Student: The target is an S-type pyocin family protein from Caulobacteraceae, possibly just one domain of it. Its sequence is: MLTASRRETVDDKIARLYQRNGADFGAGSAEDYLDKVTAFTAKPPRDAETVKRPNGDTLIYQASTNTFAVVARDGTPRTMFKPTTGADYWAEQKTAAPRFGQRRQSTPTAG

The starting binder is an antibody Fv: VH: QVQLVQSGAEVKKPGASVKVSCKASGYDSDNLNINWMRQAPGQGLEWMGWIIKAFRSATYADKFQGRVTFTLDTSISTAYMELSRLRSDDTAVYYCARYLRIGGSLMAYWGQGTLVTVSS VL: DVVMTQSPLSLPVTLGQPASISCRSSQSLLLKKGDNALHWYLQKPGQSPQLLIYLASNRASGVPDRFSGSGSGTDFTLKISRVEAEDVGVYYCMQVLFTPRTFGQGTKLEIK

Modelled complex:
């Protein structure tokens, strides 16, 4: 029985988010990265635009720093990064509904 | 200005429990992402786990799973570590620590340490 | 668990001479954009550990520039260009990518 891995779902997500996105924000640790996500999503900058998805997720984009984030209804972070296509990524996110298993039918995104 | 202050030294008998407090003050003291470490006398540092406010989650190193619990009391900016079923090899200095980005540098703030002595 | 291996474990150094400490990780600590999730700490006698180097190569604020870190992936090095009396203590590397976070065994630096 591999009991050591049961709690790793949250830890695996934290590690993956930090590994992928931490450097975008100069985060020196995973918790530093999560602090930045929490600060950005809890009190979005005044120049940030927000959109709420039907599933209750809130999408936030700040053009001045090219910062995109997603937060769940309960305040739990989903992601934060700097899209390679910048404002085009945001425009696409504003007009697209996320569809699990159906993304190939939507407008292609650069990422 | 940023500071972590831990509760005082404790002497315990084998089989007892100990609860160490770690109070954050100064800049961003409501951010309670806290790492717990320990150091047995003359030995190296050992990470026990962490509690992450954003995920409402605590993670424990396997060695301590089932014996340690981390909690937060955000109303007083305080984290707690409780270690149960103490053994003599749990004698160590216990540390809380947090990381903050200040002035473009990552900074690590460690509590002063809490000596827990387990003896029969 | 990710194993961190330091070498040497004991490092006597003549005052004013350079010192070098090796740290190896059993898994790559490389992050997507070239940073590495490794920190270096110094624990001076009777004190809590203090952060020296974060993300393998960045000096924390207030750390003298005679300290430098380098390396990538699995092999990392801390260097002190000229050892001073205040540098005495135990040096630890710590990987901060994987759970559980893990330390090296420590390198005790002493003036001989």
């Amino acid at each position: 029985m591999l009991t050591a891995s049961r709690r790793e779902t949250v830890d695996d997500k934290i590690a993956r988010l930090y590994q992928r996105n931490g450097a975008d924000f100069g985060a020196g640790s995973a918790e530093d990265y999560l602090d930045k996500v929490t600060a950005f999503t809890a009190k979005p900058p005044r120049d940030a635009e927000t959109v709420k998805r039907p599933n209750g997720d809130t999408l936030i984009y700040q053009a001045s720093t090219n910062t995109f984030a997603v937060v769940a209804r309960d305040g739990t972070p989903r992601t934060m990064f700097k899209p390679t296509t910048g404002a085009d990524y945001w425009a696409e996110q504003k007009t697209a509904a996320p569809r699990f298993g159906q993304r190939r039918q939507s407008t292609p995104t650069a990422g | 200005q940023v500071q972590l202050v831990q509760s005082g030294a404790e002497v315990k008998k084998p089989g007892a429990s100990v609860k160490v407090s770690c109070k954050a003050s100064g800049y961003d003291s409501d951010n309670l992402n806290i790492n717990w470490m320990r150091q047995a006398p003359g030995q190296g540092l050992e990470w026990m786990g962490w509690i992450i406010k954003a995920f409402r989650s605590a993670t424990y190193a396997d060695k301590f799973q089932g014996r340690v619990t981390f909690t937060l009391d955000t109303s007083i900016s305080t984290a707690y570590m409780e270690l149960s079923r103490l053994r003599s090899d749990d004698t160590a200095v216990y540390y809380c620590a947090r990381y903050l980005r200040i002035g473009g540098s990552l900074m690590a703030y460690w509590g002063q340490g809490t000596l827990v002595t387990v003896s029969s | 668990d990710v194993v961190m291996t330091q070498s040497p474990l004991s490092l006597p150094v003549t005052l004013g001479q350079p010192a070098s400490i090796s740290c190896r990780s059993s898994q790559s600590l490389l992050l997507k954009k070239g940073d590495n999730a490794l920190h270096w700490y110094l624990q001076k006698p009777g004190q809590s550990p203090q952060l020296l180097i974060y993300l393998a190569s960045n000096r924390a604020s207030g750390v003298p520039d005679r300290f430098s870190g380098s390396g990538s992936g699995t092999d990392f090095t801390l260097k002190i260009s000229r050892v001073e009396a205040e540098d005495v203590g135990v040096y630890y590397c710590m990987q901060v990518l994987f759970t559980p976070r893990t330390f090296g065994q420590g390198t005790k630096l002493e003036i001989k």

What is the site like?

Tutor: It is mostly helical, with adjoining loops, and mixes acidic side chains with hydrophobic patches. The structures and binding outcomes here are all predictions, with no experimental measurements behind them. Binder residues carry HC or LC, for heavy or light chain, and all others are the target's. Numbering is sequential along each chain.

Student: What does HC N33H do, in CDR-H1?

Tutor: It is predicted to stabilize the complex and becomes the baseline. Like asparagine, histidine rests against Glu31 and hydrogen-bonds to Asp35. Elsewhere, HC Ile52 now meets Leu34 and HC Arg56 forms a salt bridge with Asp74, so the benefit may be indirect.

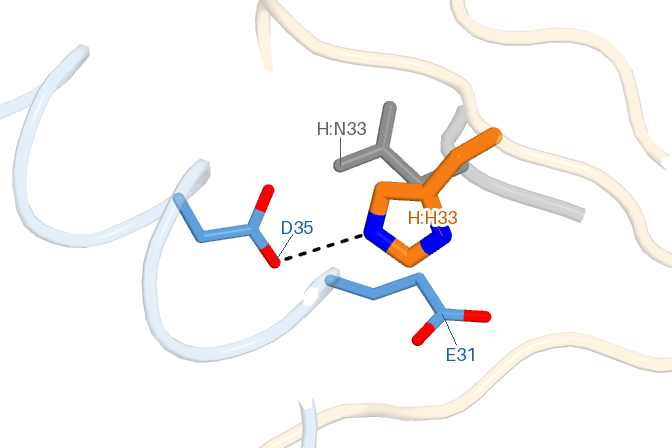
HC N33H beside Glu31 and Asp35, with the old side chain gray, the new one orange and target residues blue. Only one of the repeated predictions is pictured each time, with dashes for its possible hydrogen bonds; the discussion ignores those that don't recur across predictions.

Student: And HC L100G, in CDR-H3?

Tutor: Predicted affinity is higher, and the edit is kept. Leucine only grazes Asp35, and glycine has no lasting target contact. However, HC Arg98 gains a salt bridge to Asp35, while LC Arg101 loses one to Glu31. Removing the leucine may give HC Arg98 room to reach its partner.

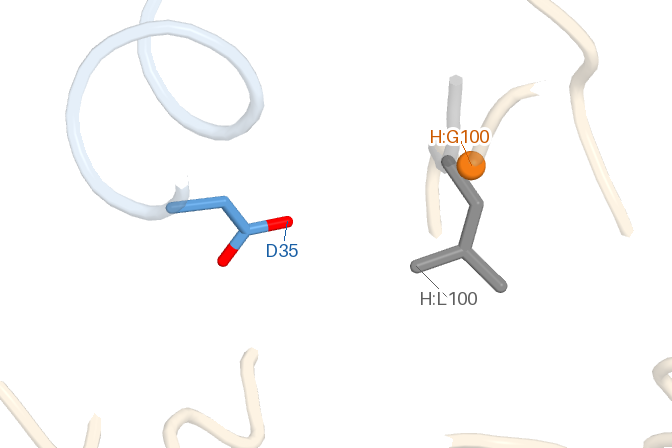
HC L100G with the target's Asp35.

Student: How does HC T59H fare, in CDR-H2?

Tutor: It is strongly disfavored by the calculation. Histidine preserves threonine's hydrogen bond and packing with Asp11, so the local contacts don't explain the drop. Farther away, LC Leu97 gains contact with Tyr18, but LC Lys32 loses its backbone hydrogen bond to Gln19. Perhaps the larger ring shifts how the Fv sits.

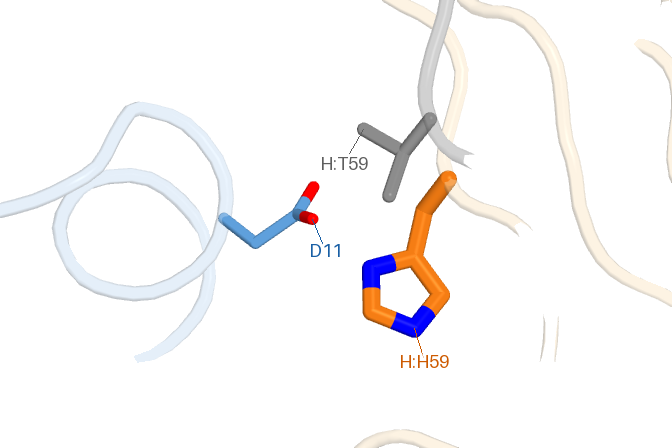
HC T59H with the target's Asp11.

Student: What about LC L97G, in CDR-L3?

Tutor: This candidate's predicted affinity is far lower than the baseline's. Leucine lies against Gln19, whereas glycine offers it a backbone hydrogen bond. The bonds from LC Lys32 to Gln19 and HC Asn31 to Asp35 disappear. New contacts elsewhere, including the salt bridge from LC Arg101 to Glu31, apparently cannot replace the support leucine provides.

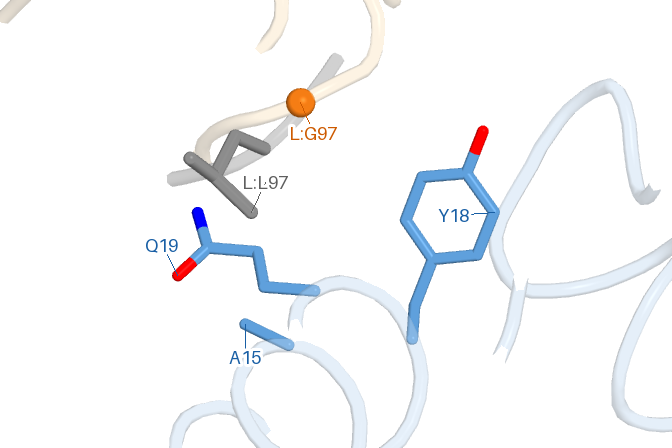
LC L97G with Ala15, Tyr18 and Gln19 of the target.

Student: What happens with HC T59L?

Tutor: It is predicted to destabilize the complex. Leucine still touches Asp11 but has no hydroxyl to bond with it. HC Trp50 also loses its hydrogen bond to Asp11, and LC Leu31 and LC Lys32 lose contacts with Gln19. Taken with the histidine result, this suggests the position suits a side chain that is both small and polar.

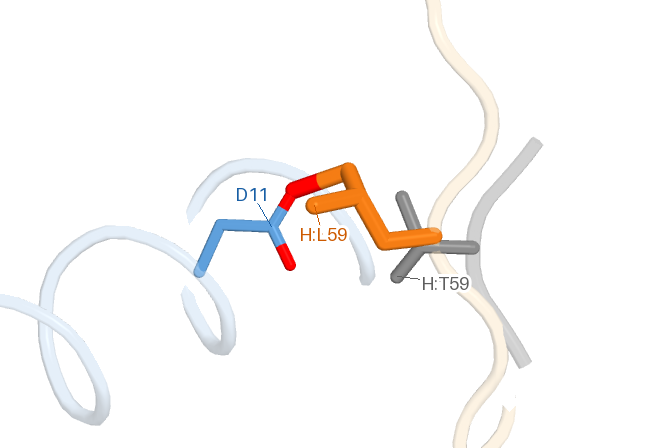
HC T59L with the target's Asp11.

Student: And HC D30V, in CDR-H1?

Tutor: Predicted affinity is about the same, so the baseline stays. Aspartate only brushes Thr38, while valine settles against it, and LC Leu97 picks up Ala15. Added contact need not bring a net gain.

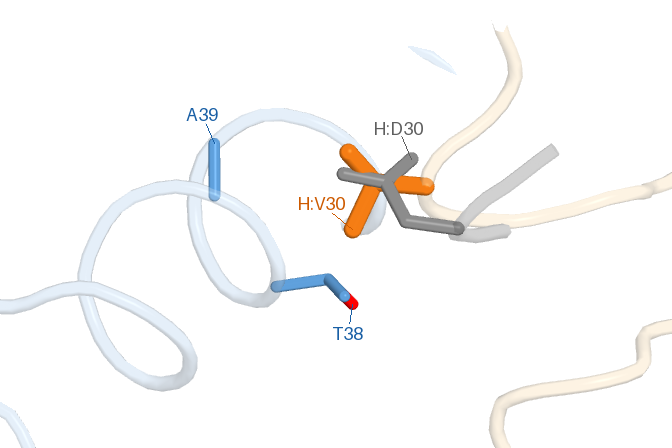
HC D30V with the target's Thr38 and Ala39.

Student: LC K33E reverses a charge in CDR-L1. What follows?

Tutor: It is predicted to be harmless, though no improvement, and is not kept. Glutamate retains lysine's contact with Ala23 but gives up the salt bridge to Asp24. That pair seems to contribute little, as is common when water can readily surround both charges.

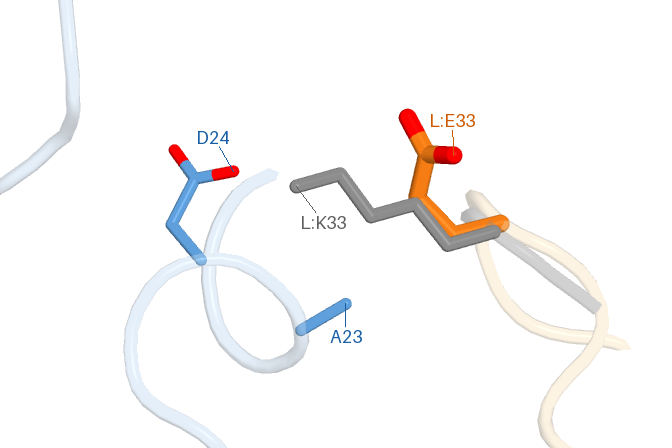
LC K33E with the target's Ala23 and Asp24.

Student: What does HC Y99R do, in CDR-H3?

Tutor: It is predicted to be very harmful. Tyrosine lies against Ser29 and Glu31, but the arginine candidate cannot be placed reliably, so its contacts are unknown. A flexible, charged chain may be a poor substitute for the flat ring, even near acidic residues.

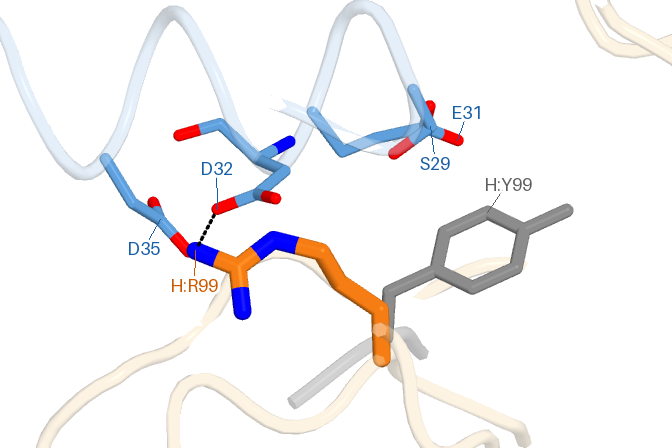
HC Y99R with Ser29, Glu31, Asp32 and Asp35 of the target.

Student: How about HC N35K, in CDR-H1?

Tutor: Predicted affinity is much lower. Asparagine donates a hydrogen bond to Glu31. Lysine could in principle pair with that carboxylate, but the modelled arrangement is too uncertain to say what it does. It may simply be too long.

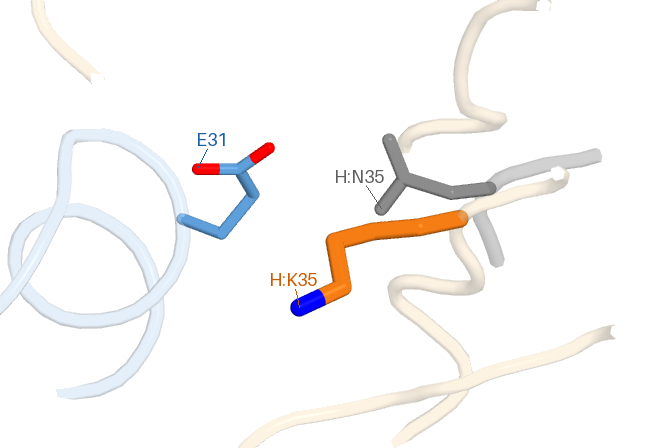
HC N35K with the target's Glu31.

Student: And HC N35R, at the same position?

Tutor: It too is heavily disfavored by the calculation. Again there is no trustworthy structure to show what replaces asparagine's bond to Glu31. Both results suggest that a complementary charge is not enough without a suitable size and shape.

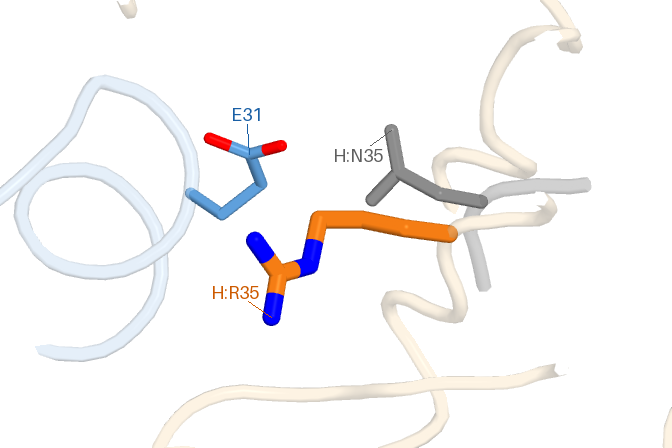
HC N35R with the target's Glu31.

Student: What comes of LC L31S, in CDR-L1?

Tutor: It is predicted to destabilize the complex greatly. Leucine covers both Tyr18 and Gln19, while serine reaches only Gln19. The bond from HC Trp50 to Asp11 also goes. Although LC Lys32 and LC Lys33 gain contacts, losing the hydrophobic cover on Tyr18 probably costs more.

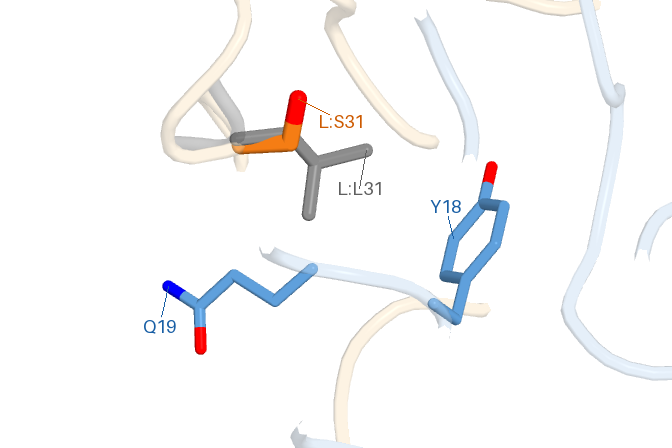
LC L31S with the target's Tyr18 and Gln19.

Student: How does HC H33V compare with the baseline?

Tutor: Its predicted affinity is far lower. Valine keeps histidine's contact with Glu31, but its side chain cannot hydrogen-bond to Asp35. That aspartate also loses HC Asn31 and HC Arg98 as partners, which suggests that a polar residue here supports a wider network.

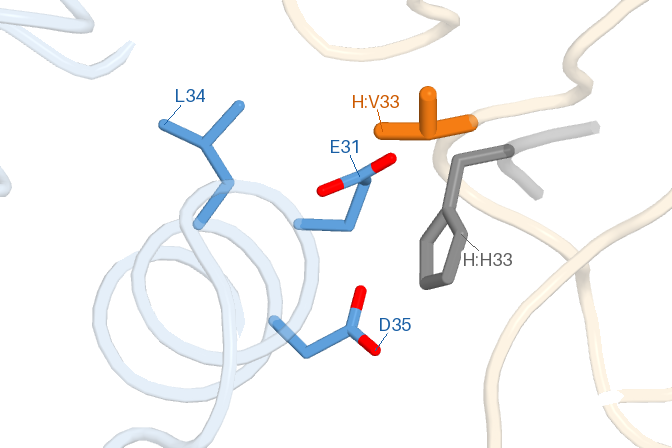
HC H33V with Glu31, Leu34 and Asp35 of the target.

Student: And HC N35F?

Tutor: It is predicted to be very harmful. Phenylalanine presses against Glu31 without asparagine's hydrogen bond. HC His33 shifts its packing from Glu31 to Leu34 and Asp35, and HC Asn31 leaves Thr38. Lysine, arginine and phenylalanine are all larger than asparagine, so crowding is a plausible shared cause.

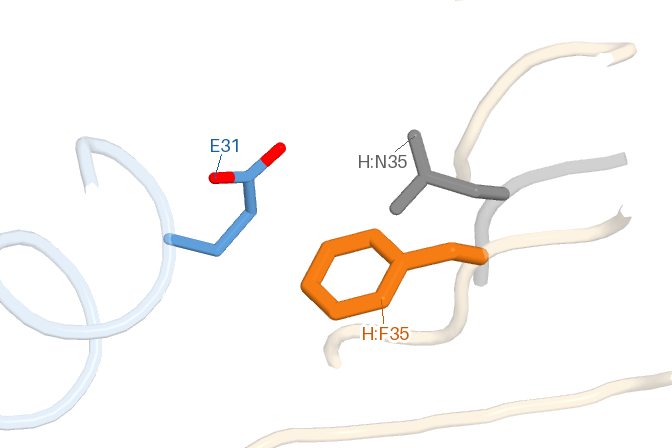
HC N35F with the target's Glu31.

Student: What about HC A54Q, in CDR-H2?

Tutor: It is predicted to be helpful, and this candidate becomes the baseline. Glutamine keeps alanine's contact with Pro77 and extends to hydrogen-bond with Asp35. That new bond appears to outweigh the losses, as HC Asn31 lets go of Asp35 and Thr38, and HC Ile52 of Leu34.

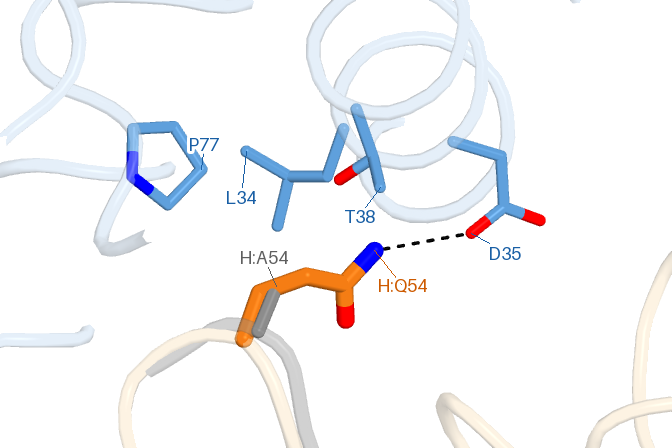
HC A54Q with Leu34, Asp35, Thr38 and Pro77 of the target.

Student: What does LC L55G do, in CDR-L2?

Tutor: Predicted affinity is essentially unchanged, and the baseline keeps leucine. That side chain touches Gly28, whereas glycine makes no persistent contact, so this bit of packing seems dispensable.

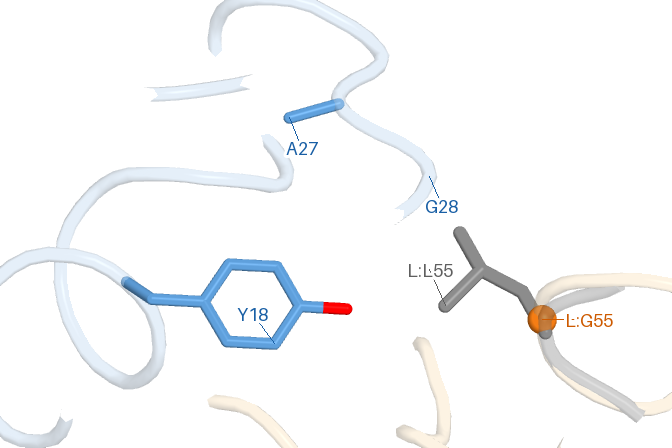
LC L55G with Tyr18, Ala27 and Gly28 of the target.

Student: And HC H33N, which restores the starting residue?

Tutor: It is neither favored nor disfavored by the calculation, so histidine stays. Asparagine loses the packing with Glu31 but holds the hydrogen bond to Asp35. Meanwhile HC Gln54 nestles against Leu34 and bonds to its backbone and to Thr38. Those contacts may compensate, which would explain why histidine's advantage shows in the starting design but not here.

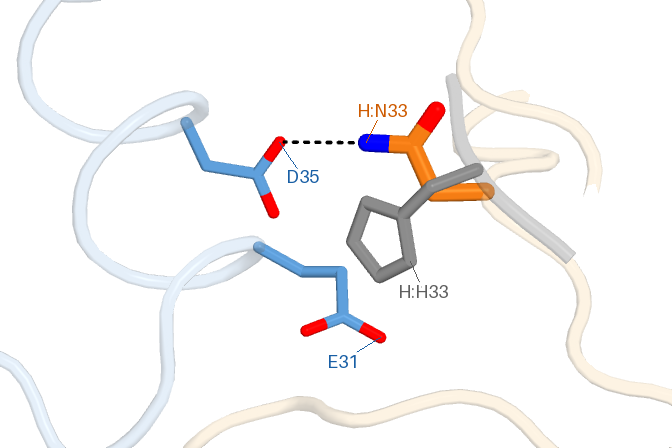
HC H33N with the target's Glu31 and Asp35.

Student: Which design comes out best overall?

Tutor: The one carrying HC N33H, HC L100G and HC A54Q. Its predicted affinity is far higher than the start's, and its interface is modelled with confidence. Its sequence is: VH: QVQLVQSGAEVKKPGASVKVSCKASGYDSDNLHINWMRQAPGQGLEWMGWIIKQFRSATYADKFQGRVTFTLDTSISTAYMELSRLRSDDTAVYYCARYGRIGGSLMAYWGQGTLVTVSS VL: DVVMTQSPLSLPVTLGQPASISCRSSQSLLLKKGDNALHWYLQKPGQSPQLLIYLASNRASGVPDRFSGSGSGTDFTLKISRVEAEDVGVYYCMQVLFTPRTFGQGTKLEIK

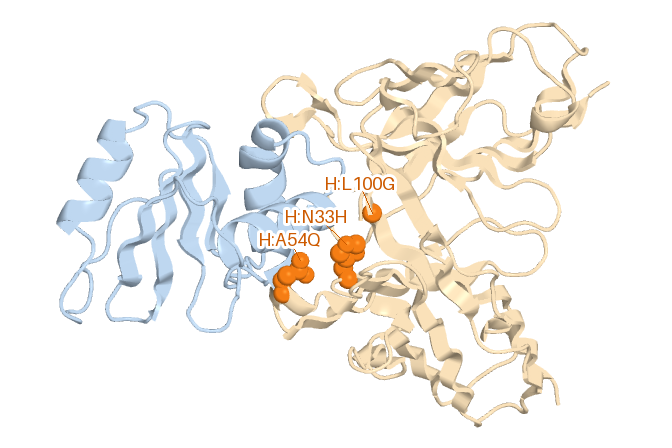
The whole final complex, with the target pale blue, the binder pale orange and side chains that differ from the start as orange spheres.

Student: So what does this target want from a binder?

Tutor: The predictions favor well-fitted hydrogen-bond donors facing its acidic residues. That means histidine or asparagine at HC position 33 and glutamine at HC position 54 for Asp35, the compact HC Asn35 for Glu31, and the small, polar HC Thr59 for Asp11. Glycine is preferred to leucine at HC position 100, possibly because it leaves room around Asp35.

They also favor keeping aromatic and hydrophobic packing, with HC Tyr99 against Ser29 and Glu31, LC Leu31 against Tyr18 and Gln19, and LC Leu97 against Gln19. HC Trp50 and HC Phe55 cover the patch around Ile14 in the model, though no edit tests them. HC position 30 and LC positions 33 and 55 tolerate the changes tried.

The calculation argues against bulkier residues at HC positions 35 and 59, shrinking LC Leu31 or LC Leu97, and removing the donor at HC position 33. It also cautions against adding a positive charge merely because an acid is nearby, as at HC positions 35 and 99.